# A nanobody interface on a CPCC family cysteine-rich protein

The target, a CPCC family cysteine-rich protein from Alphaproteobacteria, possibly one domain of it: MNLQLCPCCQLPTLEQRNRFDVCVVCFWEDDSQDDPHADEVWHGPNGDYSLARARQNFANHFHMYDAGKGIPEVEFPSAARKRLLGYVQSNSTQINGAKLAALIEDWHER

The starting nanobody: QVQLQESGGGLVQAGGSLRLSCAASGTTFGAHYMGWYRQAPGKERELVAGIFHGGGKYYADSVKSRFTISRDNAKNTVYLQMNSLKPEDTAVYYCAAHYRNRSGKNYWGQGTQVTVSS

The site included a target loop running from Trp42 to Tyr49, the strand residues Phe20, Phe27 and Glu29, and a stretch around Tyr65 and Ile71. The binder's CDR1 and CDR2 faced the loop, its CDR3 reached Glu29 and Tyr65, and its framework rested on Phe20.

Every structure and binding outcome here was computed, not measured. Numbering runs sequentially along each chain, without an antibody scheme. Substituted residues belong to the binder, and the residues they touch to the target.

## The target loop around Pro45

The first design had lysine in place of Tyr33, leucine in place of Phe52, phenylalanine in place of Tyr58 and aspartate in place of Asn106. The three original rings covered the target's His43, Gly44, Pro45 and Gly47, while Asn106 hydrogen-bonded to Glu29 and the Phe20 backbone. Predicted affinity was severely compromised, and no reliable pose emerged. An aspartate facing Glu29 could have been repelled, though any of the four might have contributed.

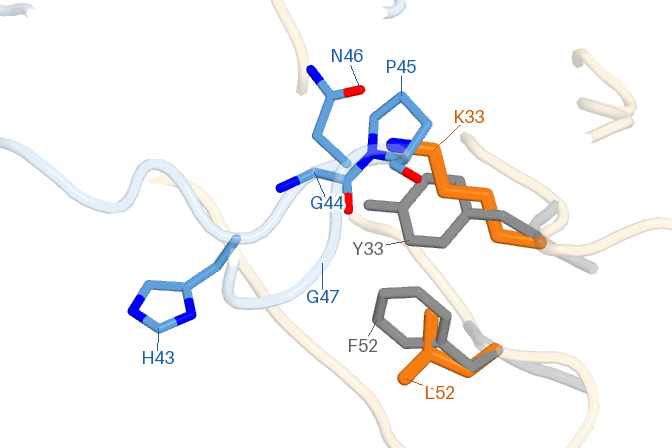
Lys33 and Leu52 on the earlier pose near target His43 to Gly47, with old side chains gray, new ones orange and target residues blue. Only one of the repeated predictions is pictured each time, with dashes for its possible hydrogen bonds; the discussion ignores those that don't recur across predictions.

Next came phenylalanine in place of Tyr33, threonine in place of Lys57 and asparagine in place of Tyr58. The tyrosines had lain against the target's Gly44, Pro45 and His43; Lys57 had no lasting partner. The set seemed to favor complex formation in the model and became the running best. Phe33 kept the same packing, and Asn58 added a hydrogen bond to the His43 backbone, suggesting that a small polar side chain suited this loop edge.

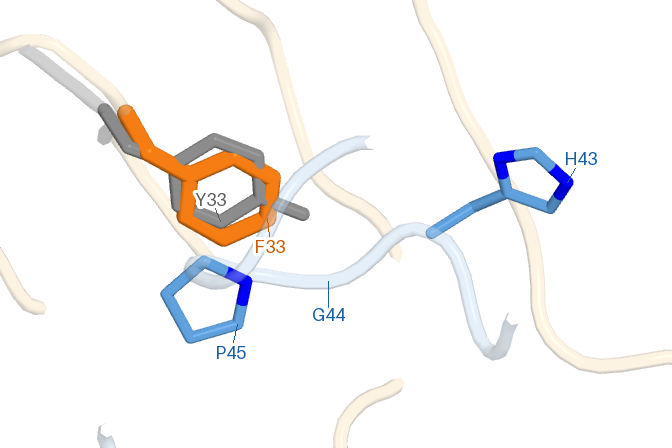
Phenylalanine in place of Tyr33, beside target His43, Gly44 and Pro45.

## CDR3 and its neighbors

Tyrosine in place of Phe33 and glutamine in place of Phe52, both on the target loop, came with aspartate in place of Arg100 and isoleucine in place of Arg102. The arginines had touched Tyr65, Glu73, Trp107 and His108. Modeled binding was greatly impaired. Tyr33 packed as before, but the other three made only faint or fleeting contacts, so lost packing was a likely cause.

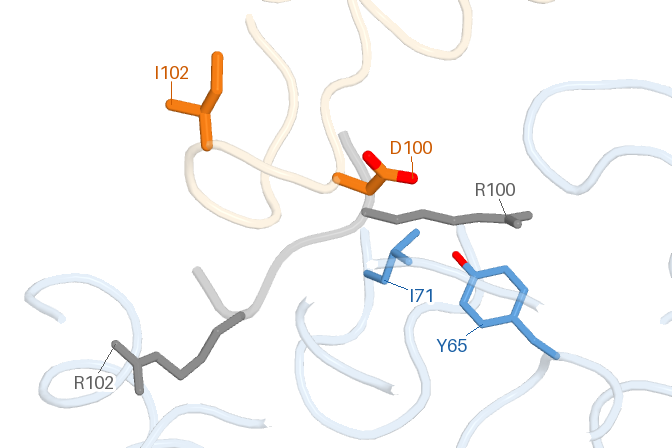
Ile102 and Asp100 near target Tyr65 and Ile71, with the old binder laid onto the new pose.

Another design carried phenylalanine in place of His32, aspartate in place of Asn101, proline in place of Ser103 and isoleucine in place of Gly104. His32 had hydrogen-bonded to the target's Pro45 backbone; the others only brushed the surface. Predicted binding went up, and all four were kept. Phe32 met Ile71, Pro103 met His108, and Ile104 settled against Val22, Phe27, Trp107 and His108. Burying this largely nonpolar surface probably outweighed the hydrogen bonds lost.

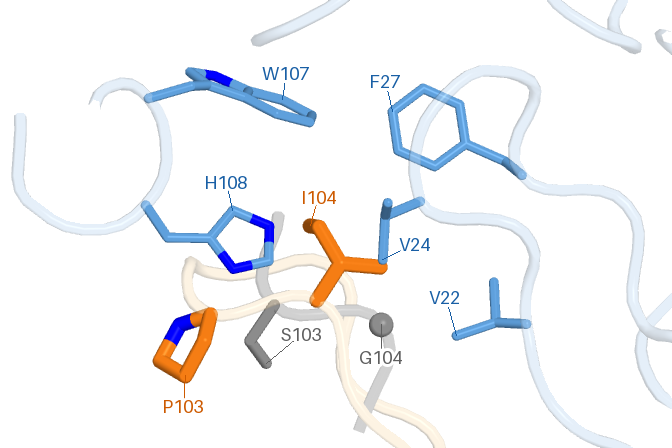
Ile104 and Pro103 among target Val22, Val24, Phe27, Trp107 and His108.

## Charges across the site

Threonine in place of Phe52, lysine in place of His98 and aspartate in place of Arg102 followed. Phe52 had covered the target's Pro45 and Gly47, His98 had hydrogen-bonded to Glu29, and Arg102 had touched Trp107 and His108, close to the like charge of Arg110. The complex was predicted to form more readily, making this the running best. In a shifted pose, Thr52 hydrogen-bonded to Asp48, Lys98 formed a salt bridge with Glu29, and Phe32 gained Asn46, Gly47 and Tyr49. Asp102 had no stable partner but may have relieved repulsion.

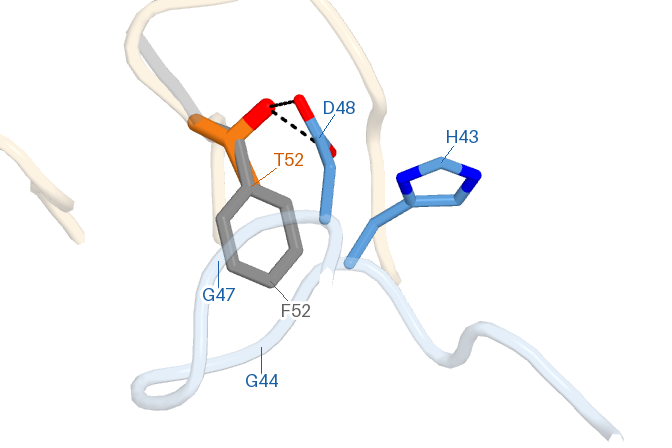
Threonine in place of Phe52 near target His43, Gly47 and Asp48, with the old binder laid onto the new pose.

The binder was then altered by glutamine in place of Phe33, valine in place of Thr57 and asparagine in place of Asp102. Only Phe33, on the target's Gly44 and Pro45, had made firm contact. The predicted grip loosened sharply, leaving no trustworthy pose. Aromatic rings stack well on proline and glycine, so losing this one was the likeliest explanation.

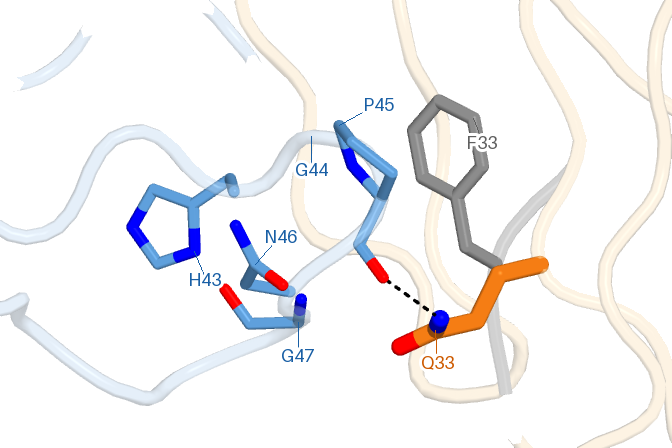
Glutamine in place of Phe33, beside target His43 to Gly47.

Glutamate in place of the unpartnered Asp102 was paired with leucine in place of Pro103, which had rested on the target's Phe27, Tyr65 and Ile71. Predicted affinity was compromised. Leu103 retained Tyr65 and Ile71 but not Phe27, and the binder's Ile104 lost Val22, although the framework gained contacts. Proline's rigidity may have helped shape CDR3.

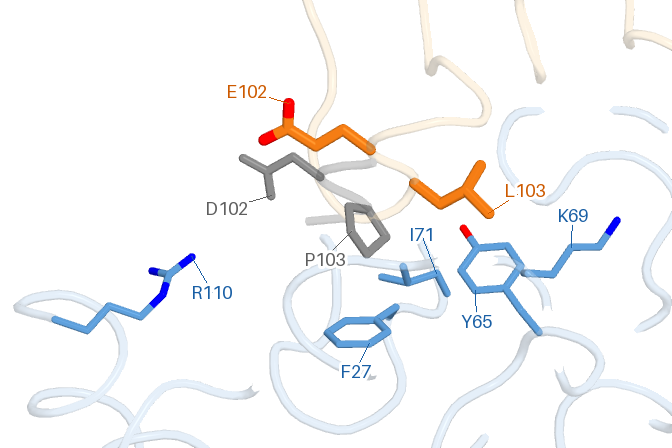
Leu103 and Glu102 with target Phe27, Tyr65, Lys69, Ile71 and Arg110.

## Around Glu29

One design combined serine in place of Gly54, leucine in place of Ile104 and lysine in place of Asn106. Gly54 had grazed the target's Asp48, Ile104 had packed against Val22, Phe27 and Trp107, and Asn106 had hydrogen-bonded to Glu29. The combination strongly disfavored the modeled complex. Yet Ser54 hydrogen-bonded to Asp48, Lys106 formed a salt bridge with Glu29, and Leu104 merely traded Val22 for Val24. These contacts did not explain the loss.

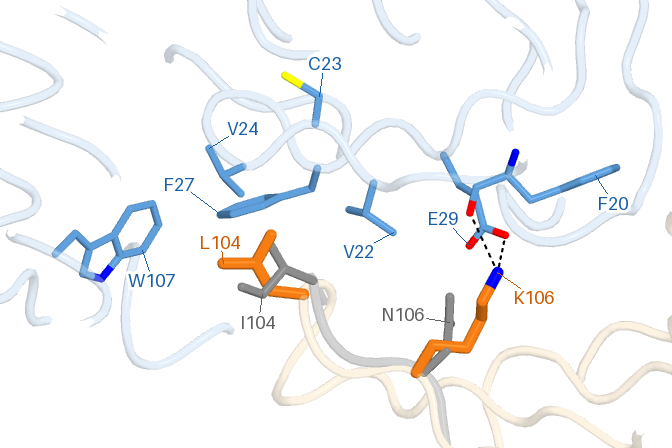
Leu104 and Lys106 with target Phe20, Val22, Val24, Phe27, Glu29 and Trp107.

Lysine in place of Asn106, again facing the target's Glu29, was also modeled with phenylalanine in place of Ala31, which had no regular contact. The pair appeared to enhance predicted binding and was carried forward. Lys106 gave Glu29 a second salt bridge, and the binder's Tyr37 added a hydrogen bond to it, while Phe31 found no partner. Charge pairing was the plausible benefit, which pointed to Ser54 or Leu104 as the preceding design's problem.

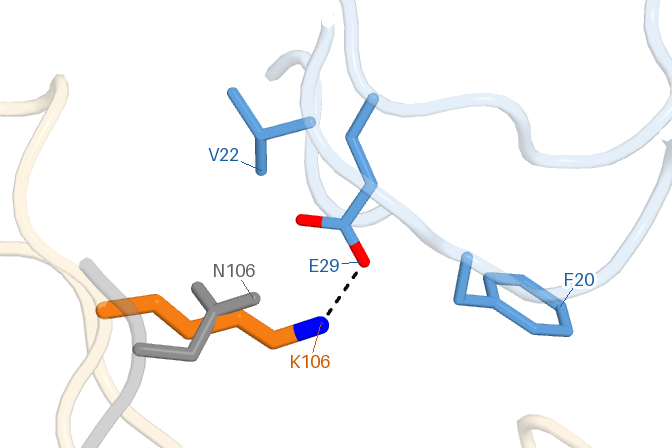
Lysine in place of Asn106, near target Phe20, Val22 and Glu29.

## CDR1 and CDR2 along the loop

Serine in place of Phe32 came with serine in place of Gly56, glutamine in place of Thr57 and phenylalanine in place of Asp102. Phe32 had spanned the target's Asn46, Gly47, Tyr49 and Tyr65, positions 56 and 57 had skimmed His43, and Asp102 now rested on Pro72. Predicted binding fell steeply. Ser56 packed against His43, but Ser32 and Phe102 held nothing steadily. Serine was presumably too small to fill the ring's space.

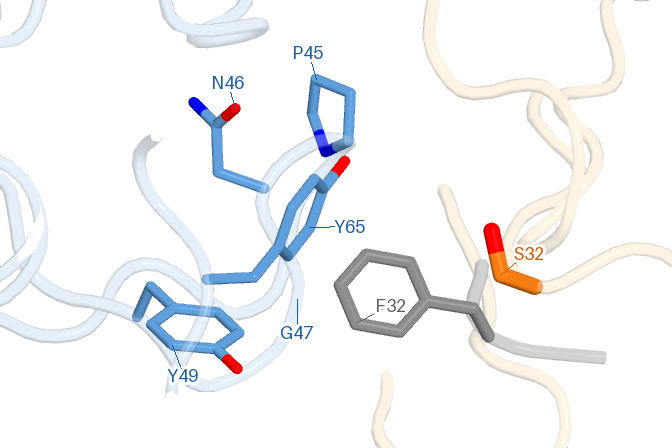
Serine in place of Phe32, near target Asn46, Gly47, Tyr49 and Tyr65.

The next design had glutamine in place of Gly50, tyrosine in place of Gly54, serine in place of Asp102 and histidine in place of Lys106. The glycines had lightly touched the target's His43 and Asp48, Asp102 had met Pro72, and Lys106 had paired with Glu29. The complex was expected to form far less readily, and no pose was convincing. Bulk at the glycines could have crowded the loop, and mostly neutral histidine would replace lysine's charge poorly.

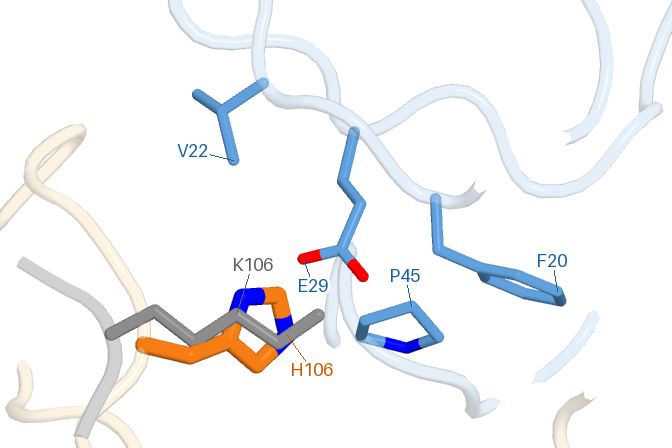
Histidine in place of Lys106 on the earlier pose, near target Phe20, Glu29 and Pro45.

Leucine in place of Phe32, lysine in place of Gly56, asparagine in place of Thr57 and histidine in place of Lys98 were tried together. Phe32 had linked the target loop to Tyr65, Lys98 had held Glu29 and the Pro45 backbone, and the other two had grazed His43. The modeled grip became much weaker, with no dependable pose. Removing a ring and a salt bridge together may have cost too much.

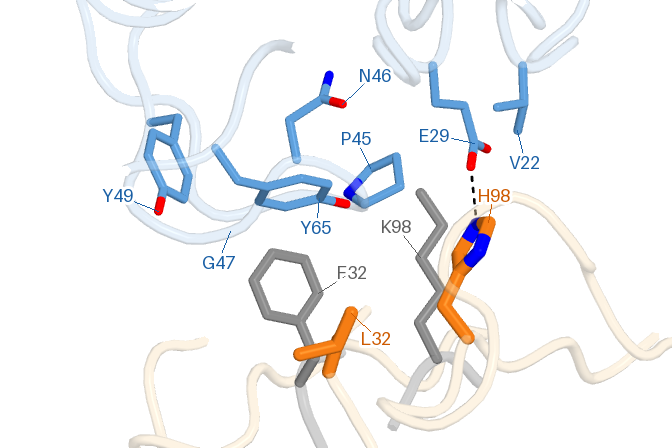
Leu32 and His98 with target Glu29, Pro45, Tyr49 and Tyr65.

Then came histidine in place of Phe33, arginine in place of Asn58 and arginine in place of Lys98. Phe33 had covered the target's Gly44 and Pro45, Asn58 had hydrogen-bonded to the Trp42 backbone, and Lys98 had paired with Glu29. Predicted affinity was badly compromised, and the binder could not be placed with confidence. Position 98 stayed positive, so side-chain size or the more polar ring at 33 may have mattered.

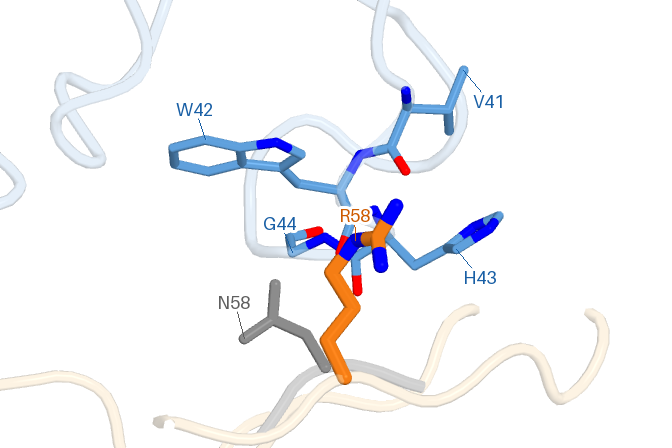
Arginine in place of Asn58 on the earlier pose, beside target Val41 to Gly44.

## CDR3 between Phe27 and Pro72

Glycine in place of Asp101 accompanied leucine in place of Ile104. Asp101 had skimmed the target's Gly70 to Pro72, and Ile104 now packed against Phe27, Ile71 and Glu73. The pair seemed to disfavor the modeled complex heavily. Leu104 kept Phe27 but exchanged the other two for Trp107. Leucine's different branching may have fitted poorly, or glycine may have loosened CDR3.

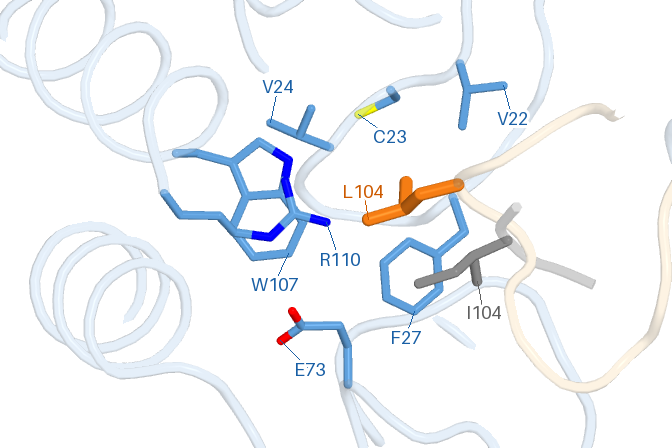
Leucine in place of Ile104, near target Phe27, Glu73 and Trp107.

A further design had serine in place of Gly50, glutamate in place of Asp102 and tyrosine in place of Lys106, positions that faced the target's His43, Pro72 and Glu29, respectively. Predicted binding was greatly impaired. Ser50 hydrogen-bonded to the His43 backbone and Tyr106 to Glu29, but Glu102 hardly reached Pro72, and the binder's Tyr37 lost its bond to Glu29. Neutral hydrogen bonds apparently did not make up for the salt bridge and packing lost.

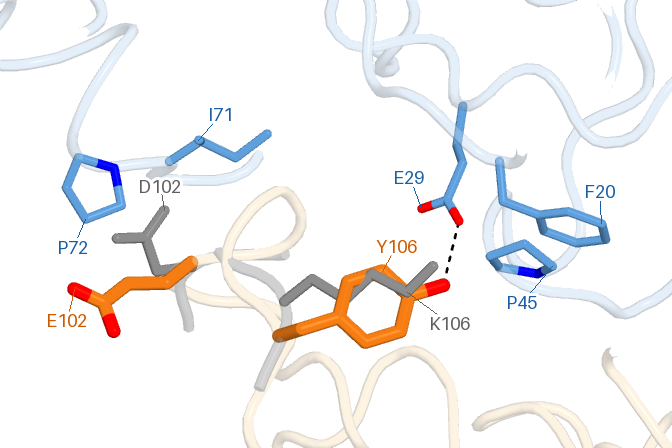
Tyr106 and Glu102 with target Phe20, Glu29, Ile71 and Pro72.

## The surface between Pro45 and Tyr65

Isoleucine in place of Phe32, valine in place of Thr57 and tyrosine in place of Lys98 formed another set. Phe32 had lain against the target's Asn46, Gly47, Tyr49 and Tyr65, Thr57 near Trp42 and His43, and Lys98 against Glu29 and Pro45. Predicted binding dropped sharply, without a credible pose. Again, the simultaneous loss of a ring and a charge was a reasonable suspect.

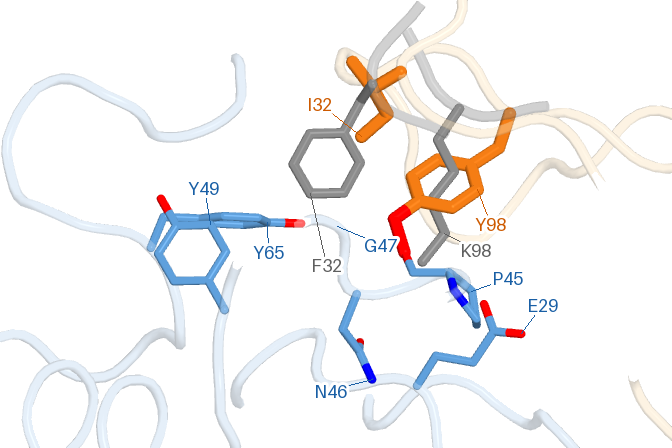
Tyr98 and Ile32 with target Glu29, Pro45, Tyr49 and Tyr65.

Tyrosine in place of Phe32, with its same four target neighbors, joined glycine in place of Asp101, near Pro72, and leucine in place of Ile104, on Phe27, Ile71 and Glu73. The complex was predicted to form much less readily. Tyr32 kept only Tyr65, and Leu104 again turned to Trp107. Because the two CDR3 substitutions had already fared poorly together, tyrosine's own effect remained uncertain.

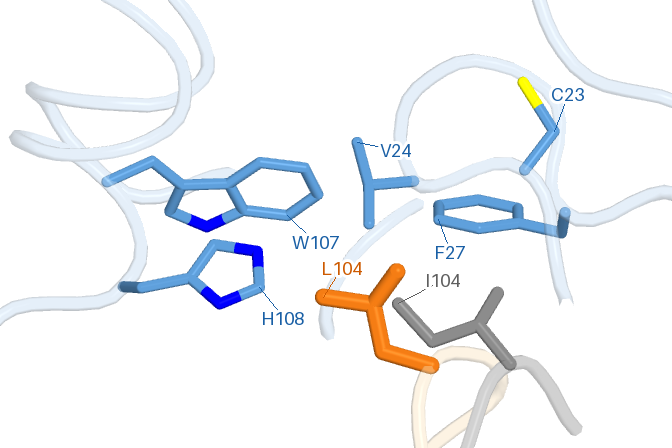
Leucine in place of Ile104 near target Val24, Phe27 and Trp107, with the old binder laid onto the new pose.

## What the target wants from a binder

The best design overall was the one that added Phe31 and Lys106. It had a confidently modeled interface and was predicted to bind far better than the start.

Its sequence: QVQLQESGGGLVQAGGSLRLSCAASGTTFGFFFMGWYRQAPGKERELVAGITHGGGTNYADSVKSRFTISRDNAKNTVYLQMNSLKPEDTAVYYCAAKYRDDPIKKYWGQGTQVTVSS

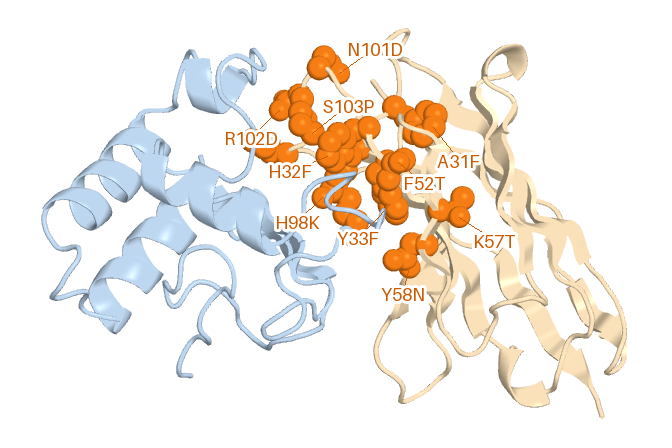
The whole final complex, with the target pale blue, the binder pale orange and side chains that differ from the start as orange spheres.

The predictions favored phenylalanines at binder positions 32 and 33, covering the target loop from Gly44 to Tyr49 and reaching Tyr65. Small polar side chains suited that loop's edges, with Thr52 bonding to Asp48 and Asn58 to the Trp42 backbone. The target's Glu29 was best served by lysines at 98 and 106, while Pro103 and Ile104 supplied nonpolar packing around Phe27, Tyr65 and Ile71. In the binder's framework, Tyr37 and Leu47 covered the target's Phe20, and Glu44 paired with its Arg19.

The predictions argued against giving up either ring or either lysine, putting leucine at 104, or enlarging the glycines at 50, 54 and 56. Every substitution was tested alongside others, so these preferences were inferred from combinations.